Target, a DUF984-containing protein from Alphaproteobacteria: MSSEVFDHLPSFAFGDSPELADSLLELVLNGTKTATCGDLHSYEKDGEPLPQPGDQYVILDGKGQAACVIEMVTVDVRQFNEIDEVWAVLEGEGDLSLEFWQEGHREFFERNGVYAPDMKLVCEYFQLVKIFKRDQAKPKPN

Starting binder, a nanobody: QVQLQESGGGLVQAGGSLRLSCAASGSDLSKYPMGWYRQAPGKQREFVAISALQSTNYAGSVKGRFTISRDNAKNTVYLQMNSLEPEDTAVYYCNVYIGGVHYWGQGTQVTVSA

This is the structural model for those sequences.
């Protein structure tokens, strides 16, 4: 119902724009997306510890509103060029192919200034724990 | 050590059905992704279906015809394949993914005749 039980958790939105955040969130909410990855260097630059199994996060929609809670099941570090077909399926984008994953993520990391074929990624496989109602005055599809 | 054994493959006429099973041995795998991939001769292995906790996903070519399910008490994942087409002919492989490591079964042959 309410997000107040989870107010202490760290939060983030997927992607680098409100539109991408909403589209990736929808994939999580409909069960298609169960994994994400990020640039290891960004964790190091910000002094942020890597997620560990059992850590929970609030996922924000493109408006910054709390939408759901996820929990990390496994976390590992791999190079971009070591991502494989199973991982691409878990991330849940497009036609689920490795080729789609590679092109989309190369473009993403390029526009964010960090792409290299051997860049290290923090690979996070997670489960959906809770879905919030974001507007109690109006029903919304999940 | 995780070991996977597929069964249930065989020869079936187009329009028919088969149910594949994948028995896993080892620890509790209920929280890890398990799924099915297939490989036709001379082609790359391709995704078919995956079950990740309470989430499922399917390749577009099989959506609506194939259903993945799990029996966690038996450490087993199933693939119900309905309305089979000759293009479904392949070796079907079971997979589990644990912390960056893929475990594959040896595969079971499915042959769909016209």
């Amino acid at each position: 119902m309410s997000s107040e039980v989870f107010d202490h958790l760290p939060s983030f939105a997927f992607g680098d724009s409100p539109e991408l955040a909403d589209s990736l969130l929808e994939l999580v909410l409909n069960g298609t997306k169960t994994a994400t990855c990020g640039d290891l260097h960004s964790y190091e630059k910000d002094g942020e510890p890597l997620p560990q199994p059992g850590d929970q996060y609030v996922i924000l929609d493109g408006k910054g509103q709390a939408a759901c809670v996820i929990e990390m099941v496994t976390v590992d570090v791999r190079q971009f060029n070591e991502i494989d077909e199973v991982w691409a399926v878990l991330e849940g984008e497009g036609d689920l192919s490795l080729e789609f994953w590679q092109e989309g993520h190369r473009e993403f990391f390029e526009r964010n200034g960090v792409y290299a074929p051997d860049m290290k990624l923090v690979c996070e496989y997670f489960q959906l724990v809770k879905i919030f109602k974001r507007d109690q005055a109006k029903p919304k599809p999940n | 050590q995780v070991q996977l054994q597929e069964s249930g493959g065989g020869l079936v006429q187009a329009g028919g059905s088969l149910r594949l099973s994948c028995a896993a041995s080892g620890s509790d795998l209920s929280k890890y992704p398990m799924g099915w991939y297939r490989q036709a001769p001379g082609k790359q292995r391709e995704f078919v279906a995956i079950s990740a906790l309470q989430s499922t996903n399917y390749a577009g070519s099989v959506k609506g015809r194939f259903t993945i399910s799990r029996d966690n008490a038996k450490n087993t994942v199933y693939l119900q394949m309905n309305s089979l087409e000759p293009e479904d002919t392949a070796v079907y492989y079971c997979n589990v993914y644990i912390g960056g490591v893929h475990y594959w079964g040896q595969g079971t042959q499915v042959t769909v005749s016209a």

The site on the target combines strands carrying Val73, Thr74, Asp76, Arg78, Tyr125 and Gln127 with a helix carrying Glu85, Val86, Trp87, Val89 and Leu90, bordered by loops. The nanobody meets it with its three binding loops, CDR1 to CDR3, and part of its framework. Numbering is sequential along each chain and follows no antibody scheme. All structures and outcomes here are computed, not measured.

## Position 99

The first variant changes glycine 99 to alanine in CDR3, where the glycine only grazes target Thr74 and Asp76. Does this leave binding better or worse than at the start?

Prediction: Better. Ala99 rests against target Thr74, its methyl group probably filling a small gap. This becomes the working design, the base for further replacements.

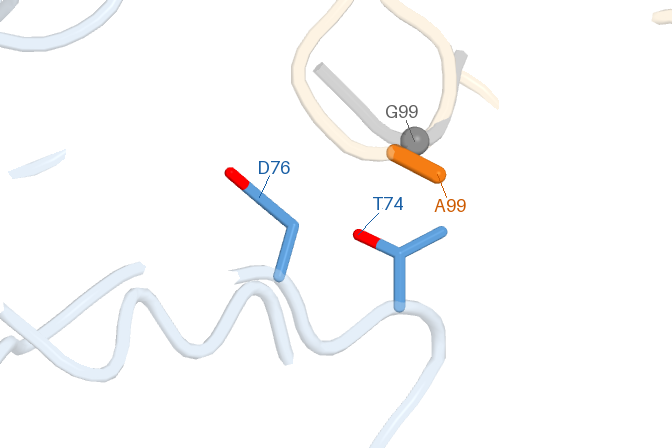
Glycine 99 (gray) to alanine (orange), with target Thr74 and Asp76 (blue). These views use one predicted model apiece and draw its polar contacts as dashes; the text follows the consensus of the predictions, so the two can differ.

## Positions 31 and 53

This variant changes lysine 31 to tryptophan in CDR1 and leucine 53 to asparagine in CDR2. Lys31 touches target Val73 and makes a backbone hydrogen bond to Tyr125; Leu53 touches target Gln127. Is the result a stronger binder or a weaker one?

Prediction: A much weaker one. The nanobody can no longer be placed reliably, so its contacts are unknown. Added bulk at 31 or lost hydrophobic packing at 53 could be responsible.

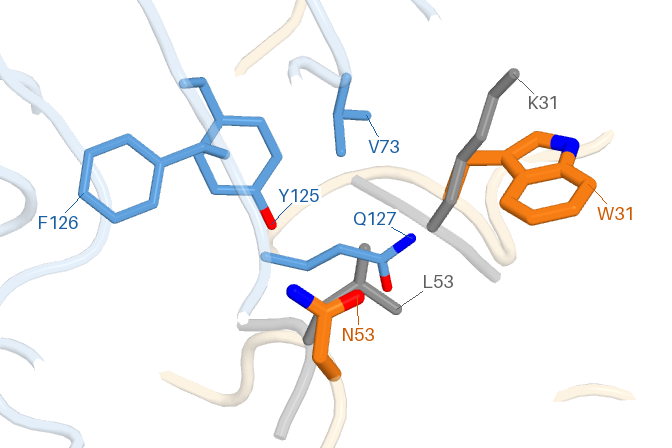
Lysine 31 to tryptophan and leucine 53 to asparagine, overlaid on the earlier pose, with target Val73, Tyr125 and Gln127.

## Position 97

In CDR3, Tyr97 hydrogen-bonds to target Asp76 and Arg78 and lies against Trp87 and Leu90. Does changing tyrosine 97 to asparagine improve binding?

Prediction: No, it is far worse. Asn97 touches target Val86 instead. The short, neutral amide apparently offers too little to make up for the ring and its hydroxyl.

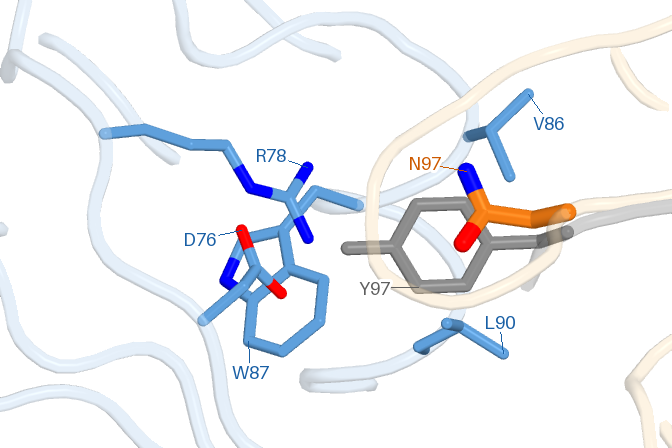
Tyrosine 97 to asparagine, with target Asp76, Arg78, Val86, Trp87 and Leu90.

## Position 99

The next variant changes alanine 99 to asparagine, replacing the methyl beside target Thr74. Which binds more strongly, the variant or the working design?

Prediction: The working design. Asn99 still reaches Thr74, but framework Trp104 loses target Val86. The larger side chain may disturb how the loop sits.

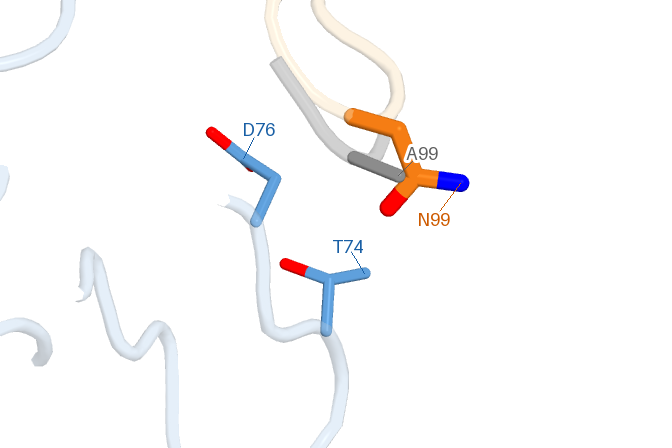
Alanine 99 to asparagine, with target Thr74 and Asp76.

## Positions 52 and 97

This variant pairs alanine 52 to threonine, in CDR2, with tyrosine 97 to aspartate. Ala52 touches target Tyr125, while Tyr97 spans target Asp76, Arg78, Trp87 and Leu90. Does the nanobody hold on any differently?

Prediction: Yes, it holds on better, and both replacements join the working design. Thr52 meets target Thr34, Asp97 meets target Val86, and binder Gln54 gains target Thr34 and Gln127. CDR2 may sit more snugly, and aspartate's charge may suit nearby target Arg78, although no salt bridge appears. Neither replacement can be credited alone.

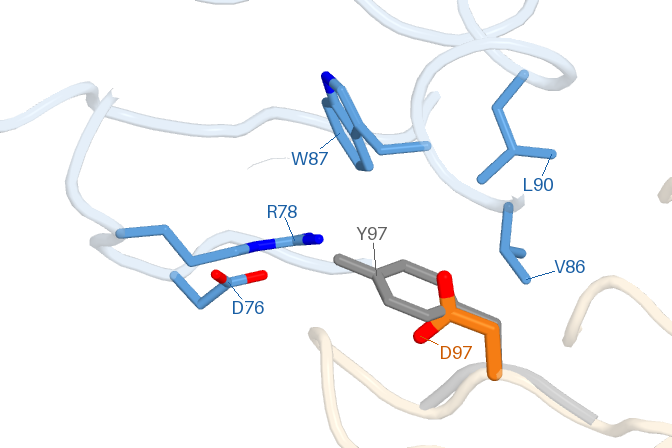
Tyrosine 97 to aspartate, with target Asp76, Arg78, Val86, Trp87 and Leu90.

## Position 31

Changing lysine 31 to glutamate reverses the charge of a residue touching target Val73 and bonded through its backbone to Tyr125. Is binding better or worse?

Prediction: Neither; it looks about equal, and Lys31 stays. Glu31 loses Val73 but keeps the backbone bond, suggesting that charge matters little here.

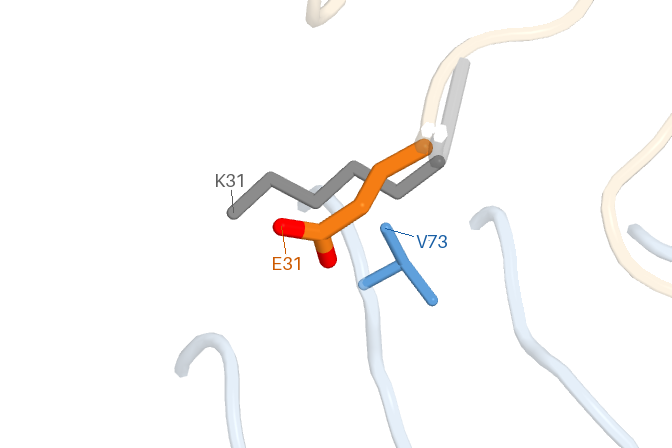
Lysine 31 to glutamate, with target Val73.

## Positions 31 and 54

Here lysine 31 to threonine accompanies glutamine 54 to valine. Lys31 contacts target Val73 and Tyr125. Gln54, in CDR2, touches target Thr34, Gln127 and Leu128, hydrogen-bonding to the Leu128 backbone. Is this variant stronger or weaker?

Prediction: Much weaker. Thr31 keeps only the backbone bond, and Val54 meets target Gly31, Thr32 and Thr34. The nanobody shifts, gaining some helix contacts but losing those of framework Tyr37 and the salt bridge from framework Arg45 to target Glu85. Valine's inability to replace glutamine's hydrogen bond is a plausible cause, though it is not tested alone.

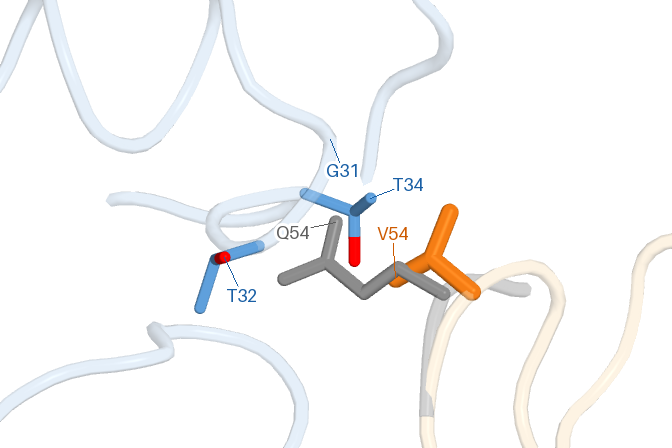
Glutamine 54 to valine, with the earlier binder overlaid on the new pose beside target Gly31, Thr32 and Thr34.

## Position 50

Ile50, in CDR2, leans on Val89 of the target helix. Does the nanobody bind better after changing isoleucine 50 to phenylalanine?

Prediction: No, far worse. Phe50 meets target Val86 instead. Despite new contacts elsewhere, framework Tyr37 and Arg45 lose target Glu85, and framework Phe47 loses target Leu96. The ring probably crowds the helix and displaces the framework.

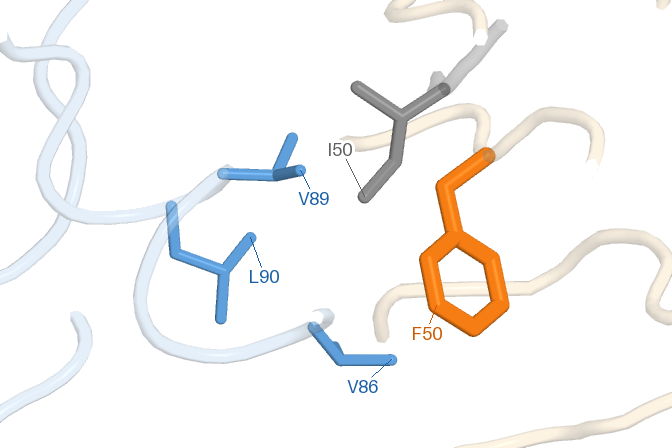
Isoleucine 50 to phenylalanine, with target Val86, Val89 and Leu90.

## Position 99

Changing alanine 99 to arginine puts a long, positive side chain where a methyl touches target Thr74. Which design binds more strongly?

Prediction: The working design. Arg99 keeps the Thr74 contact, while binder Thr52 gains target Tyr125 and binder Gln54 loses target Thr34. As with asparagine, extra size seems to unsettle contacts elsewhere.

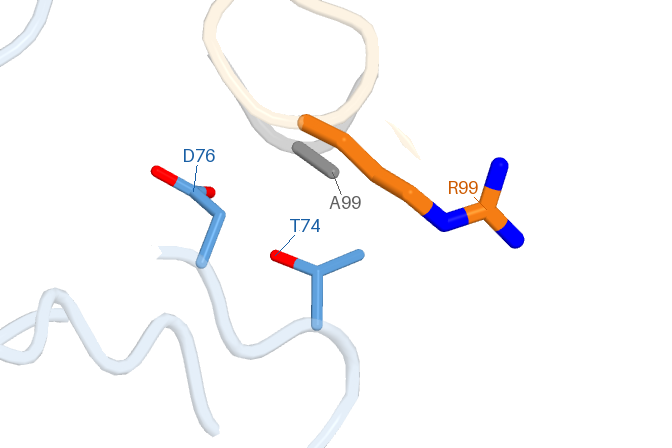
Alanine 99 to arginine, with target Thr74 and Asp76.

## Position 100

In CDR3, Gly100 only brushes target Asp76 and Arg78. If we change glycine 100 to tryptophan, does the nanobody's hold change?

Prediction: Yes, it loosens. Trp100 lies against both residues, but binder Gln54 loses target Thr34. Covering charged groups with a large ring may cost more than it returns, or the loop may need glycine's flexibility.

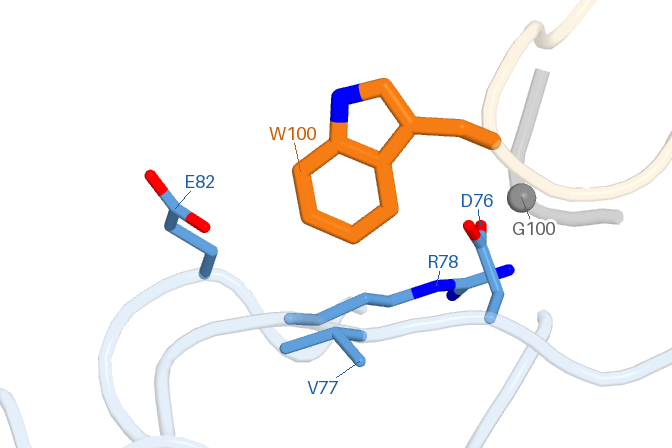
Glycine 100 to tryptophan, with target Asp76, Val77, Arg78 and Glu82.

## Positions 33 and 57

This variant changes proline 33 to aspartate in CDR1 and asparagine 57 to glutamine in CDR2. Pro33 nestles against target Leu90 and Tyr125; Asn57 hardly reaches target Thr32 and Leu96. Is it a stronger binder or a weaker one?

Prediction: A far weaker one, with no dependable placement on the target. A charge against a hydrophobic patch is the likelier cause, but Gln57 may contribute.

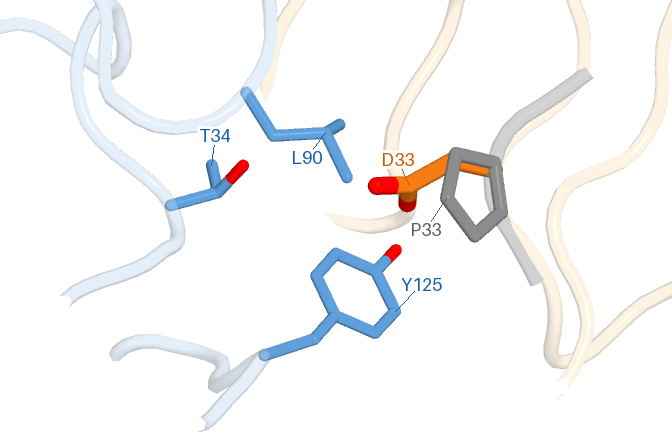
Proline 33 to aspartate, overlaid on the earlier pose, with target Thr34, Leu90 and Tyr125.

## Positions 52 and 99

Binder Thr52 touches target Thr34, and binder Ala99 touches target Thr74. Does changing threonine 52 to valine together with alanine 99 to glycine improve binding?

Prediction: No, it is far worse, and the complex is too uncertain for contacts to explain why. Glycine undoes an earlier gain and valine removes a hydroxyl, so both may play a part.

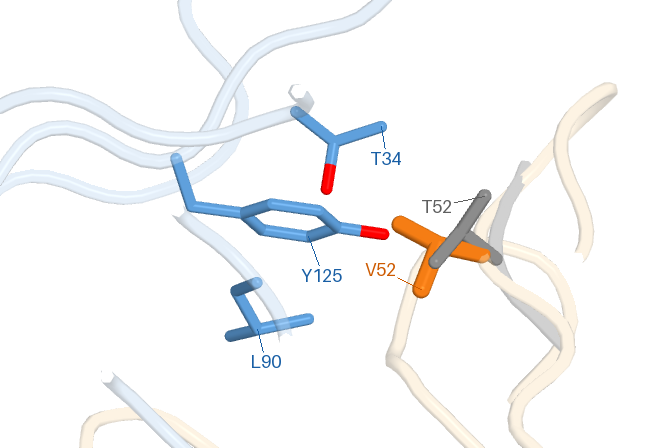
Threonine 52 to valine, with target Thr34, Leu90 and Tyr125.

## Position 31

Changing lysine 31 to methionine removes the charge from the residue contacting target Val73 and Tyr125. Does that leave binding better or worse?

Prediction: Neither; it looks about the same, and Lys31 stays. Met31 touches Val73 without the backbone bond, while binder Ile50 gains target Leu90. This position seems tolerant of flexible side chains.

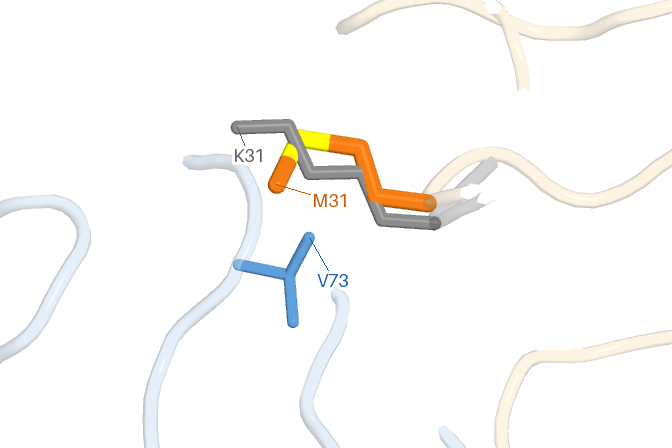
Lysine 31 to methionine, with target Val73.

## Position 53

Binder Leu53 touches target Gln127 and makes a backbone hydrogen bond to Tyr125. If we change leucine 53 to isoleucine, which design binds more strongly?

Prediction: The variant appears stronger and becomes the working design. Ile53 keeps both interactions and adds packing against Tyr125, although binder Gln54 loses Gln127. Branching nearer the backbone probably fits this strand surface better.

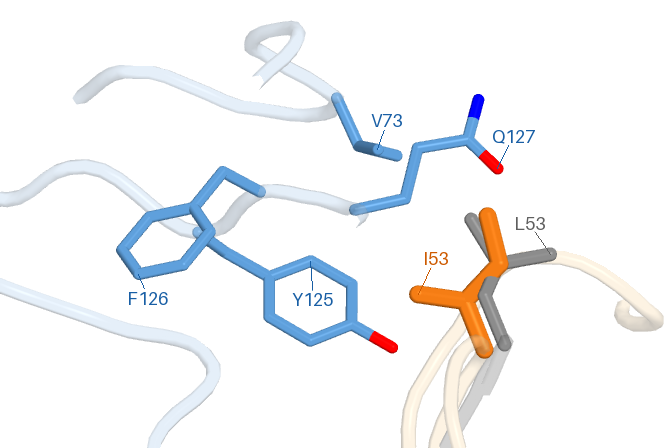
Leucine 53 to isoleucine, with target Val73, Tyr125, Phe126 and Gln127.

## Position 102

In CDR3, His102 hydrogen-bonds to target Asp84 and rests against both it and Val86. Does changing histidine 102 to asparagine alter the nanobody's hold?

Prediction: Yes, it holds on better, and the replacement is kept. Asn102 retains the hydrogen bond and the Val86 contact, while binder Ile53 gains target Val73. The smaller amide may supply the same bond with less crowding.

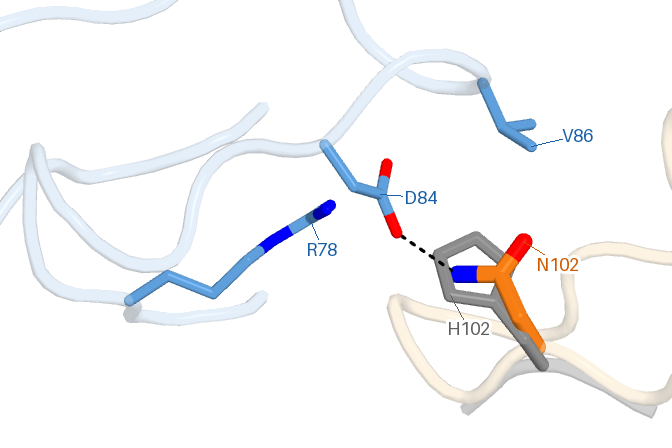
Histidine 102 to asparagine, with target Arg78, Asp84 and Val86.

## What this target wants

The best design carries Thr52, Ile53, Asp97, Ala99 and Asn102. It is predicted to bind far better than the starting nanobody, with a confidently modelled interface.

Final binder: QVQLQESGGGLVQAGGSLRLSCAASGSDLSKYPMGWYRQAPGKQREFVAISTIQSTNYAGSVKGRFTISRDNAKNTVYLQMNSLEPEDTAVYYCNVDIAGVNYWGQGTQVTVSA

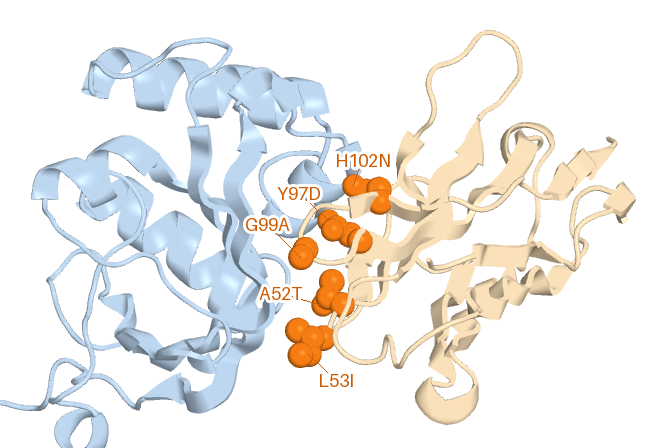
The final complex, with the target pale blue, the binder pale orange and the replaced side chains as orange spheres.

Along the target's strands, the predictions favor compact hydrophobic binder residues: Pro33 against Tyr125 and helix residue Leu90, Ile53 against Val73, Tyr125 and Gln127, and Ala99 against Thr74. At the target's helix, they favor aliphatic Ile50 on Val89, supported by framework aromatics Tyr37, Phe47 and Trp104 and the salt bridge from Arg45 to target Glu85.

Amides suit the polar contacts, with binder Gln54 bonding to the backbone of target Leu128 and binder Asn102 to target Asp84. Binder Thr52 and Asp97 are supported only as a pair, while position 31 accepts lysine, glutamate or methionine.

The predictions disfavor large rings at binder positions 50 and 100, asparagine or arginine at 99, and asparagine alone at 97. Paired replacements also suggest avoiding a charge at 33 or the loss of glutamine at 54. Extra bulk that makes a local contact often appears to cost others across the interface.